# Side-chain changes in a minibinder designed against FlgC

The target was the flagellar basal-body rod protein FlgC from Planctomycetota.

Target sequence: MMEAIDISTSGLVAQRIRMNTIAMNMANIDSFNPDGTPYQRRSVEFQTGSGARDRSGQGVHVAAIRQEAVYRKEYDPSHPYADADGYVSLPGIDYLTEMTNMMLASRAYEANVTAVELSKSMLNSSLRLLG

Starting binder sequence: MSLAEALRKLIEKLDEQPEIEKEAMEAIAKIKEALEKGEDPSEYLEQLQDALKKIRGVMDAPNEFFEAGEKYLEEQA

Here is the predicted structure of the unmutated complex.
Amino acid sequence: MMEAIDISTSGLVAQRIRMNTIAMNMANIDSFNPDGTPYQRRSVEFQTGSGARDRSGQGVHVAAIRQEAVYRKEYDPSHPYADADGYVSLPGIDYLTEMTNMMLASRAYEANVTAVELSKSMLNSSLRLLG
Amino acid sequence: MSLAEALRKLIEKLDEQPEIEKEAMEAIAKIKEALEKGEDPSEYLEQLQDALKKIRGVMDAPNEFFEAGEKYLEEQA
Repeated sequence: MMEAIDISTSGLVAQRIRMNTIAMNMANIDSFNPDGTPYQRRSVEFQTGSGARDRSGQGVHVAAIRQEAVYRKEYDPSHPYADADGYVSLPGIDYLTEMTNMMLASRAYEANVTAVELSKSMLNSSLRLLG
Repeated sequence: MSLAEALRKLIEKLDEQPEIEKEAMEAIAKIKEALEKGEDPSEYLEQLQDALKKIRGVMDAPNEFFEAGEKYLEEQA
């Protein structure tokens, strides 16, 4: 019972970090670093069942946030960073893909909230039976 | 609400979540401790419920963002 709450709570933190990463990708879809290179898309790598305190083997944790050297080219010869052919290398971020990933992360986050709520209700009911 | 405004609001709300999540985790820790000691955890169960309500309150921002995104895409068609 408390194990299920710990698993769901680890999922909350993991999915919140994923949502933050996705939101930052969308905010930087046309962004450049100070050195003129495009913003690199970030993705979250998850890990299950790690660490001494996760004895259930079922918890989810963020293992790393990866930067992806993937870019898209757009024709914009007036852009300050356009190449000789008039093309700009922009962050390899697709808005629809990021929105889809945000929807999935948000639903996963909400599912974990629901799971914590259910575990709390079951614990409360069990305590009433014992009391 | 514009798409850019909805995204900014979403980022602001996501920045608030770690604090609220900490409240939930603290309540969970107190529940565990009370159960181990054979004490009544009812106060801490209420604290957990309050934290979960706050967590649900910040979940409106992703939904608002999805609605703004849908309108944006419809206007592009």

All structures and binding effects described here were computed with a model, and none was measured experimentally.

## L45I

The first mutant, L45I, left the modelled interface essentially as good as that of the starting design, which served as the reference. L45, in the binder's second helix, had only grazed target K120, L123, N124 and L127. Isoleucine sat more closely against K120, L123 and N124, while binder L35 lost contact with target L123. The gain and the loss may have offset each other, and the change was not retained.

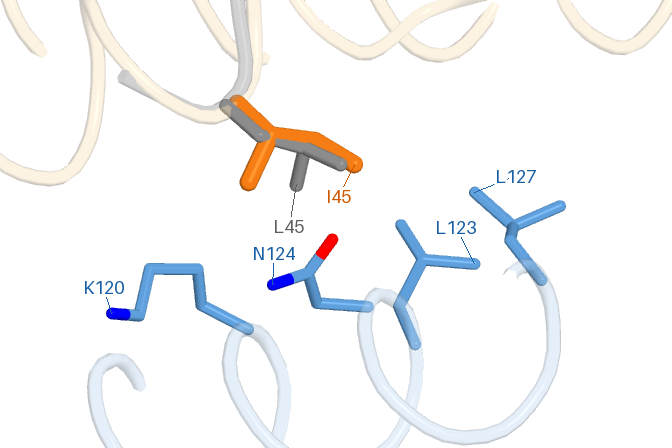
The L45I change beside target K120, L123, N124 and L127, with the old side chain in gray, the new one in orange and target residues in blue. In every panel, a dashed line is a polar contact in that particular model; the description keeps to bonds found in a majority of the models.

## K32R

K32R was predicted to have no appreciable effect on binding. In the binder's first helix, lysine lay against target M2 and formed a salt bridge with target D6, and arginine did the same. Both are long and positively charged, which appeared to be all this site required. The reference kept its lysine.

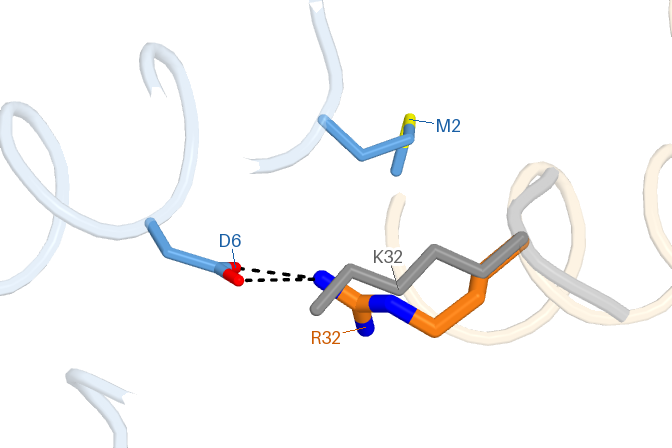
The K32R change with target M2 and D6.

## L35F

With L35F, the modelled interface neither improved nor deteriorated to any clear degree. The leucine, in the first helix, had touched both M2 and L123 of the target, whereas phenylalanine touched L123 alone. The larger hydrophobic group was tolerated but offered no advantage, and it was not adopted.

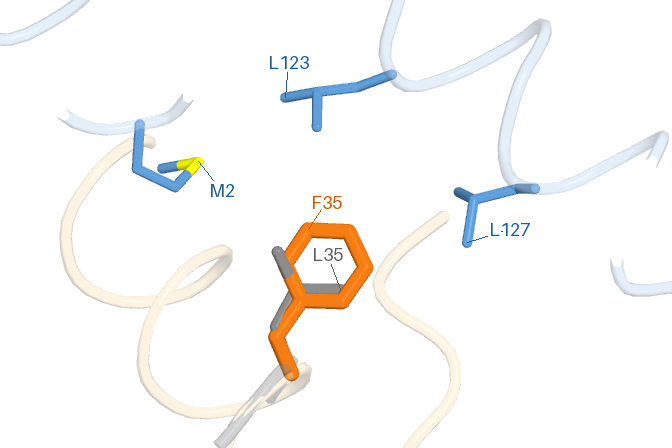
The L35F change with target M2, L123 and L127.

## R56Y

The R56Y mutant was far less likely to bind, by the model. From the second helix, arginine had formed salt bridges with target E110 and E117, made a hydrogen bond to T114 and rested against V113. Tyrosine preserved only the V113 contact, and binder M59 shifted from target S106 toward E110. A neutral ring cannot balance the charge of neighboring glutamates, so the loss of this polar network was the probable cause. R56 stayed in the reference.

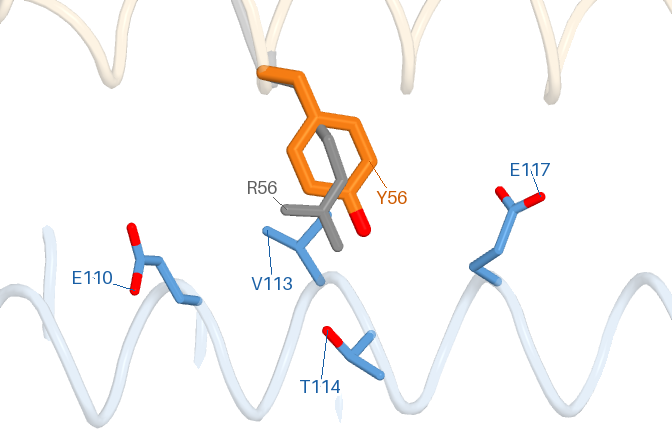
The R56Y change with target E110, V113, T114 and E117.

## L52G

The modelled interface deteriorated sharply with L52G. Leucine, about a helical turn from binder R56, had covered target V116 and E117, while glycine made only marginal contact with E117. More distant contacts also moved: binder E21 and I28 reached target V13 and T9, respectively, but E21 lost its hydrogen bond to target Y109 and binder L35 parted from target L123. Removing the side chain probably left a hydrophobic surface uncovered, and glycine's flexibility may also have weakened the helix. The change was discarded.

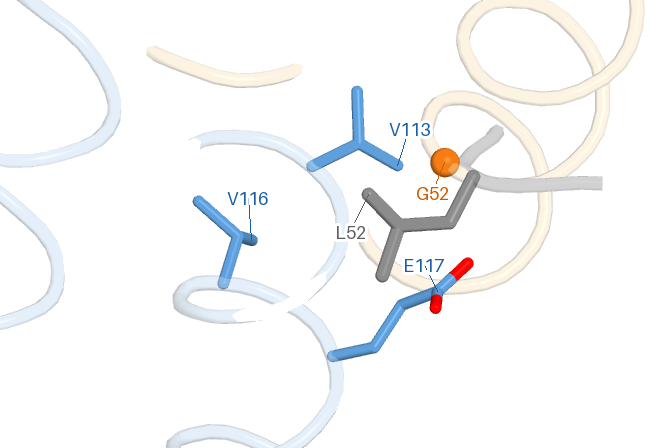
The L52G change with target V113, V116 and E117.

## G69A

G69A made little difference to predicted binding. The glycine, late in the second helix, lay just within reach of target M99, and the methyl group of alanine turned this into a closer contact. Alanine also generally suits helices better than glycine, but neither feature yielded a clear benefit, and the reference was unchanged.

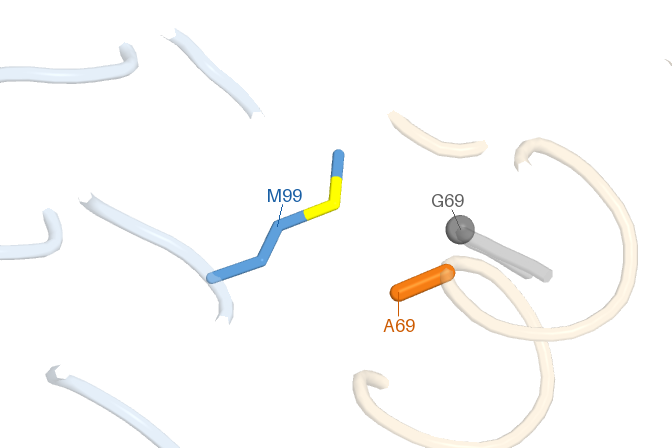
The G69A change with target M99.

## L3V

By the model, the L3V mutant was about as likely to bind as the reference. Both side chains met target Y95 from the start of the first helix, and in the mutant binder M25 also touched target V13. A shorter hydrophobic residue seemed sufficient at this end of the interface, but valine was not carried forward.

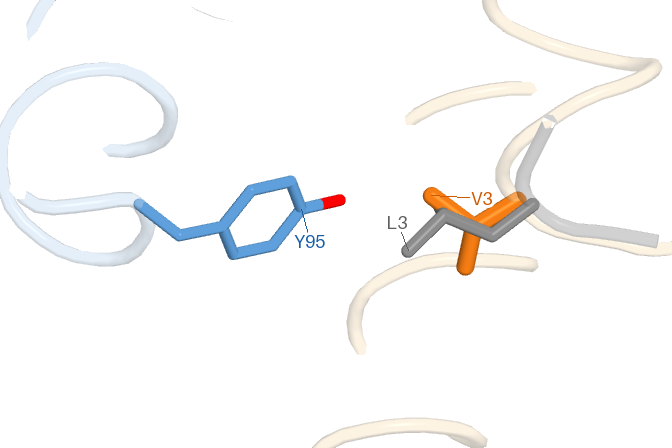
The L3V change with target Y95.

## F66T

F66T improved the modelled interface. Phenylalanine, in the second helix, had contacted target M102, M103 and S106, and the smaller threonine kept only the methionine contacts. Other binder residues gained partners, however: P62 reached target M19, F65 reached M102 and Y72 reached Y95. One interpretation is that the bulky ring had kept its neighbors from settling against the target, so that a smaller residue allowed a better fit overall. This mutant became the reference.

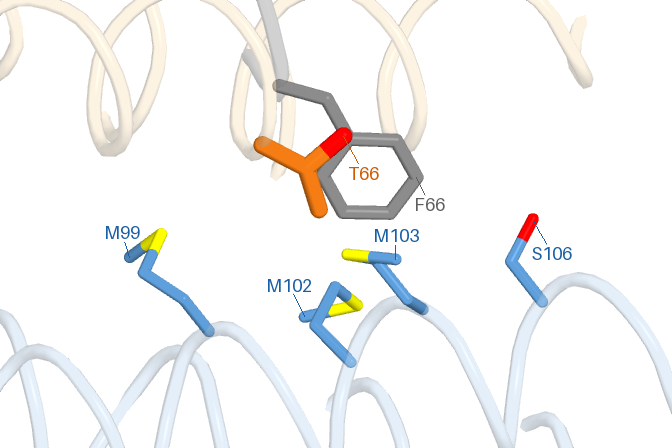
The F66T change with target M99, M102, M103 and S106.

## P62L

P62L, made in the reference carrying T66, was predicted to improve binding. Proline, in the second helix, had touched only M19 of the target, whereas leucine extended across M19, M102 and S106. The surrounding contacts were redistributed. Binder I11, E21 and V58 gained contacts with target A23, L12 and Y109, respectively. Binder T66 left target M102, binder L73 left target Y95, and the hydrogen bond from binder E21 to target Y109 disappeared.

Leucine plausibly filled a largely hydrophobic space between target helices, bordered by residues that binder F66 had once touched. It also supplied the backbone amide hydrogen that proline lacks, which may have helped the helix. The new reference carried both F66T and P62L.

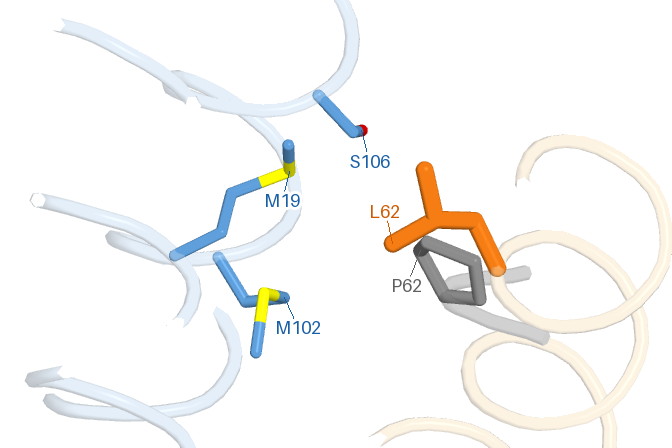
The P62L change with target M19, M102 and S106.

## L62F

Enlarging the same residue with L62F made the design less likely to bind, by the model. Phenylalanine remained against target S106 but lost leucine's contacts with M19 and M102. Taken with the proline result, this suggested a site selective for shape, where proline reached too little of the surface and a rigid ring could not fit between the methionines. Leucine was retained.

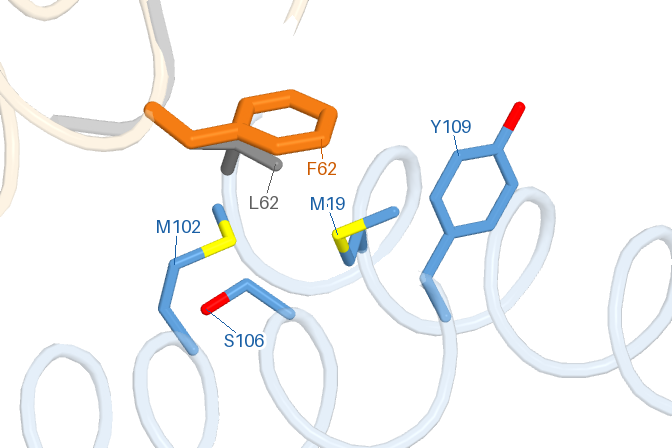
The L62F change with target M19, M102, S106 and Y109.

## L7F

L7F was predicted to impair binding severely. Phenylalanine, in the first helix, touched the same target residues as leucine: A23, M26 and A27. The differences lay elsewhere, as binder I11, E21 and R56 lost contact with target A23, L12 and V113, respectively. Binder Q17 gained contact with target Y109, and binder E21 recovered its hydrogen bond to that tyrosine. Target alanines let a helix approach closely, so a large ring over them may have displaced the binder, although the contacts alone did not establish this. The reference kept L7.

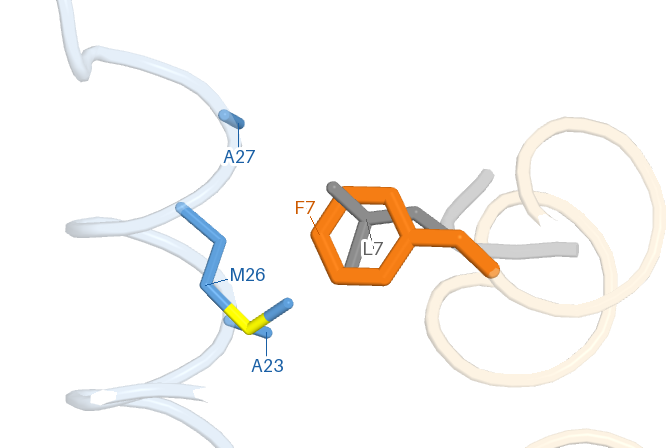
The L7F change with target A23, M26 and A27.

## Q17E

A large deterioration of the modelled interface followed Q17E. Like glutamine, glutamate lay against target R16 from the first helix and formed a hydrogen bond with target Y109, so the local contacts did not explain the result. The losses appeared at binder R56, which no longer engaged target E110, V113 or T114. An added negative charge near binder E21 might have been unfavorable, particularly as it formed no salt bridge with R16, but any link to the disruption at R56 remained uncertain. The change was not kept.

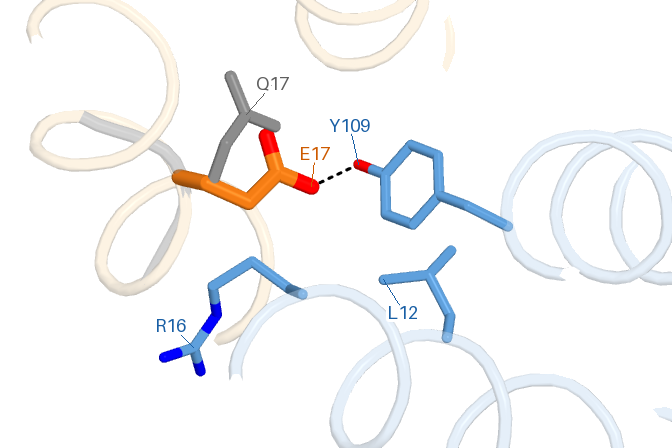
The Q17E change with target L12, R16 and Y109.

## L52R

The L52R mutant was much less likely to bind, by the model, which could not place it reliably on the target. Its contacts therefore could not be compared with those of leucine at target V116 and E117. Although a nearby glutamate might seem to invite arginine, a long, charged group would be a poor cover for valine and could be repelled by target K120. The arginine and glycine results together suggested that this position needed a hydrophobic side chain of moderate size, and leucine remained.

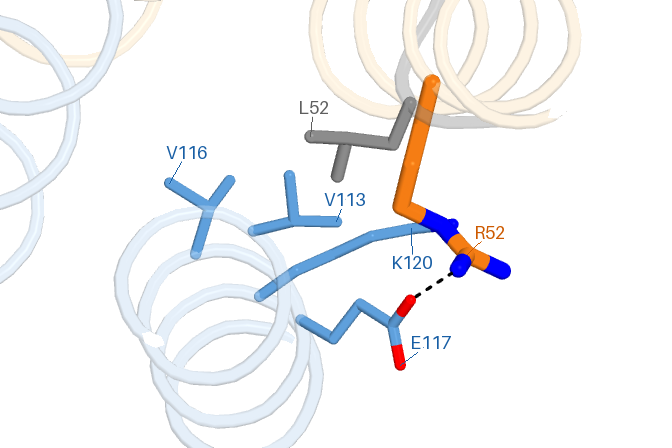
The L52R change with target V113, V116, E117 and K120.

## I28M

The model predicted that I28M would impair binding. Isoleucine, in the first helix, had rested on target I5. Methionine kept that contact and extended to T9, while binder E21 lost contact with target L12. The greater reach may have come at the expense of a snug fit, or restraining the more flexible chain may have been costly. The reference retained isoleucine.

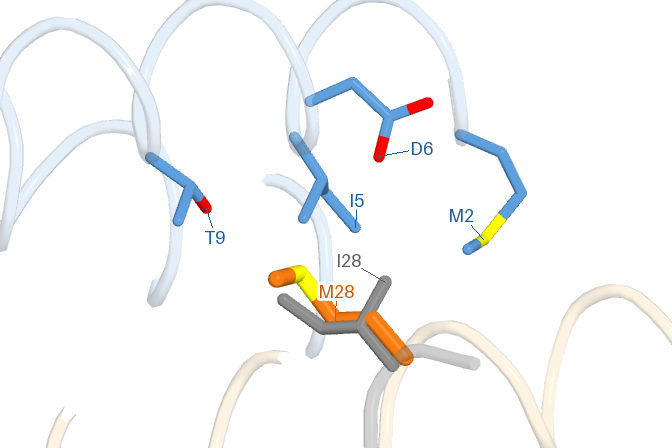
The I28M change with target M2, I5, D6 and T9.

## M59F

The modelled interface improved when M59F was introduced in the second helix. In the reference, methionine lay against target Y109 and E110, and phenylalanine had the same partners. In addition, binder E21 regained its hydrogen bond to target Y109. A broad, rigid ring may have complemented the tyrosine better and held it in a position suited to that bond. The change joined F66T and P62L in the new reference.

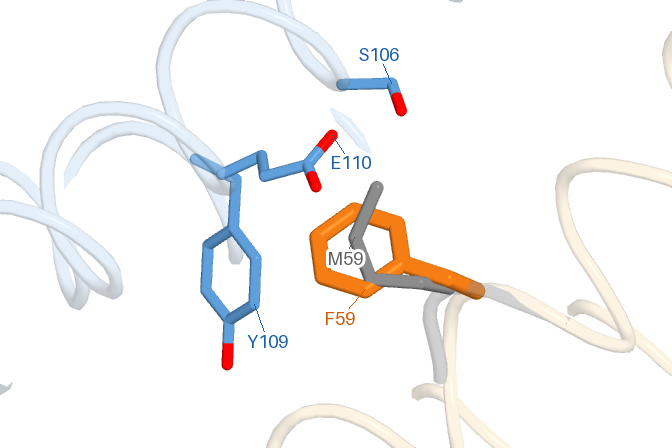
The M59F change with target S106, Y109 and E110.

## L7I

L7I left predicted binding much as it was. Isoleucine maintained contact with target M26 and A27 but not A23, and binder D15 formed a new hydrogen bond with target N20. Set against L7F, this result suggested that the position tolerated different branching provided that the side chain stayed about the size of leucine. The reference was not altered.

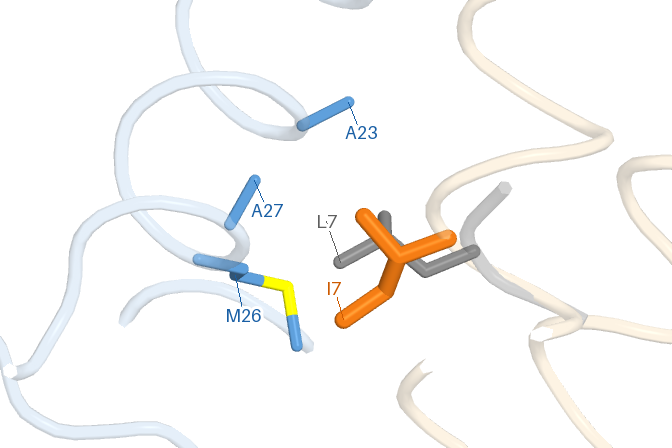
The L7I change with target A23, M26 and A27.

## F59K

With F59K, the modelled interface deteriorated. Lysine formed a salt bridge with target E110 but gave up phenylalanine's close contact with Y109. Binder E21 also lost its hydrogen bond to that tyrosine, and binder L62 separated from target M102. The results for methionine, phenylalanine and lysine implied that nonpolar coverage of Y109 mattered more here than charge pairing with E110, which binder R56 already provided in the reference. F59 was kept.

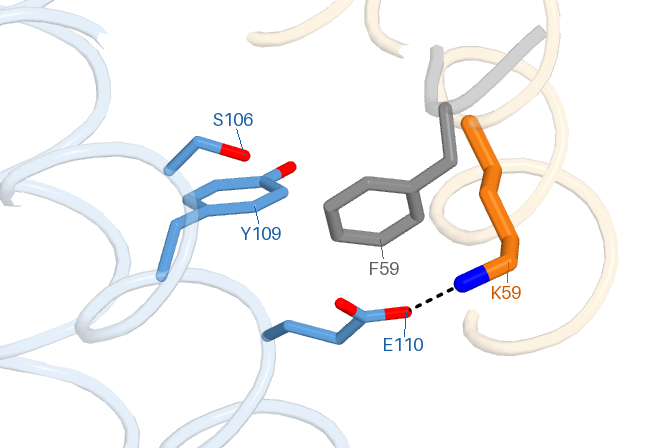
The F59K change with target S106, Y109 and E110.

## E21Y

E21Y made the design far less likely to bind, by the model. From the first helix, glutamate had contacted target L12 and R16, with a salt bridge to R16 and a hydrogen bond to Y109. Tyrosine touched target L12, V13, R16 and Y109 and formed hydrogen bonds with Y109 and the backbone of L12, while binder D15 gained a hydrogen bond to target N20. The salt bridge, however, was gone. The broader contact probably could not compensate for leaving R16 without its charge partner, and the ring may have crowded the site. The change was not adopted.

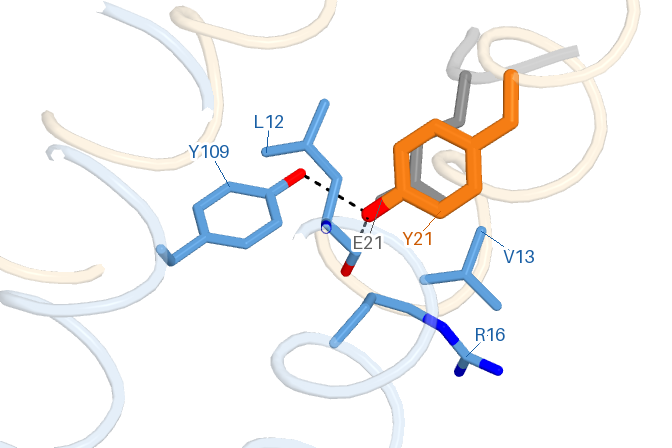
The E21Y change with target L12, V13, R16 and Y109.

## The design carrying M59F, P62L and F66T

The best design combined M59F, P62L and F66T, all in one stretch of the second helix. It was far more likely to bind than the starting design, by the model, and its interface was predicted with confidence.

Final binder sequence: MSLAEALRKLIEKLDEQPEIEKEAMEAIAKIKEALEKGEDPSEYLEQLQDALKKIRGVFDALNEFTEAGEKYLEEQA

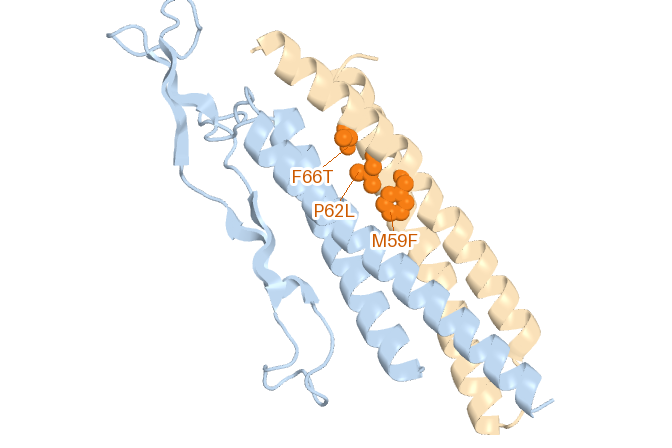
The whole final complex, with the target in pale blue, the binder in pale orange and the side chains changed by M59F, P62L and F66T as orange spheres.

## What the predictions favored in an FlgC binder

The predictions favored well-fitted hydrophobic side chains at key binder positions: leucine or isoleucine at 7 over target M26 and A27, isoleucine at 28 against I5, and leucine at 52 over V116. In the second helix, they favored phenylalanine at 59 beside target Y109 and leucine at 62 between target M19 and M102, with a small residue such as threonine at 66.

The preferred polar residues matched the target's charges. Binder R56 paired with target E110 and E117, binder E21 paired with target R16, and neutral binder Q17 joined E21 in hydrogen bonding to target Y109. Binder positions 3, 32, 35, 45 and 69 accepted the modest changes tested without clear benefit.

The changes to avoid were aromatic rings at binder positions 7, 21, 56 and 62, glycine or arginine at 52, glutamate at 17, methionine at 28 and lysine at 59. Overall, the model favored close shape matching and intact salt bridges at target R16, E110 and E117 over simply touching more of the target.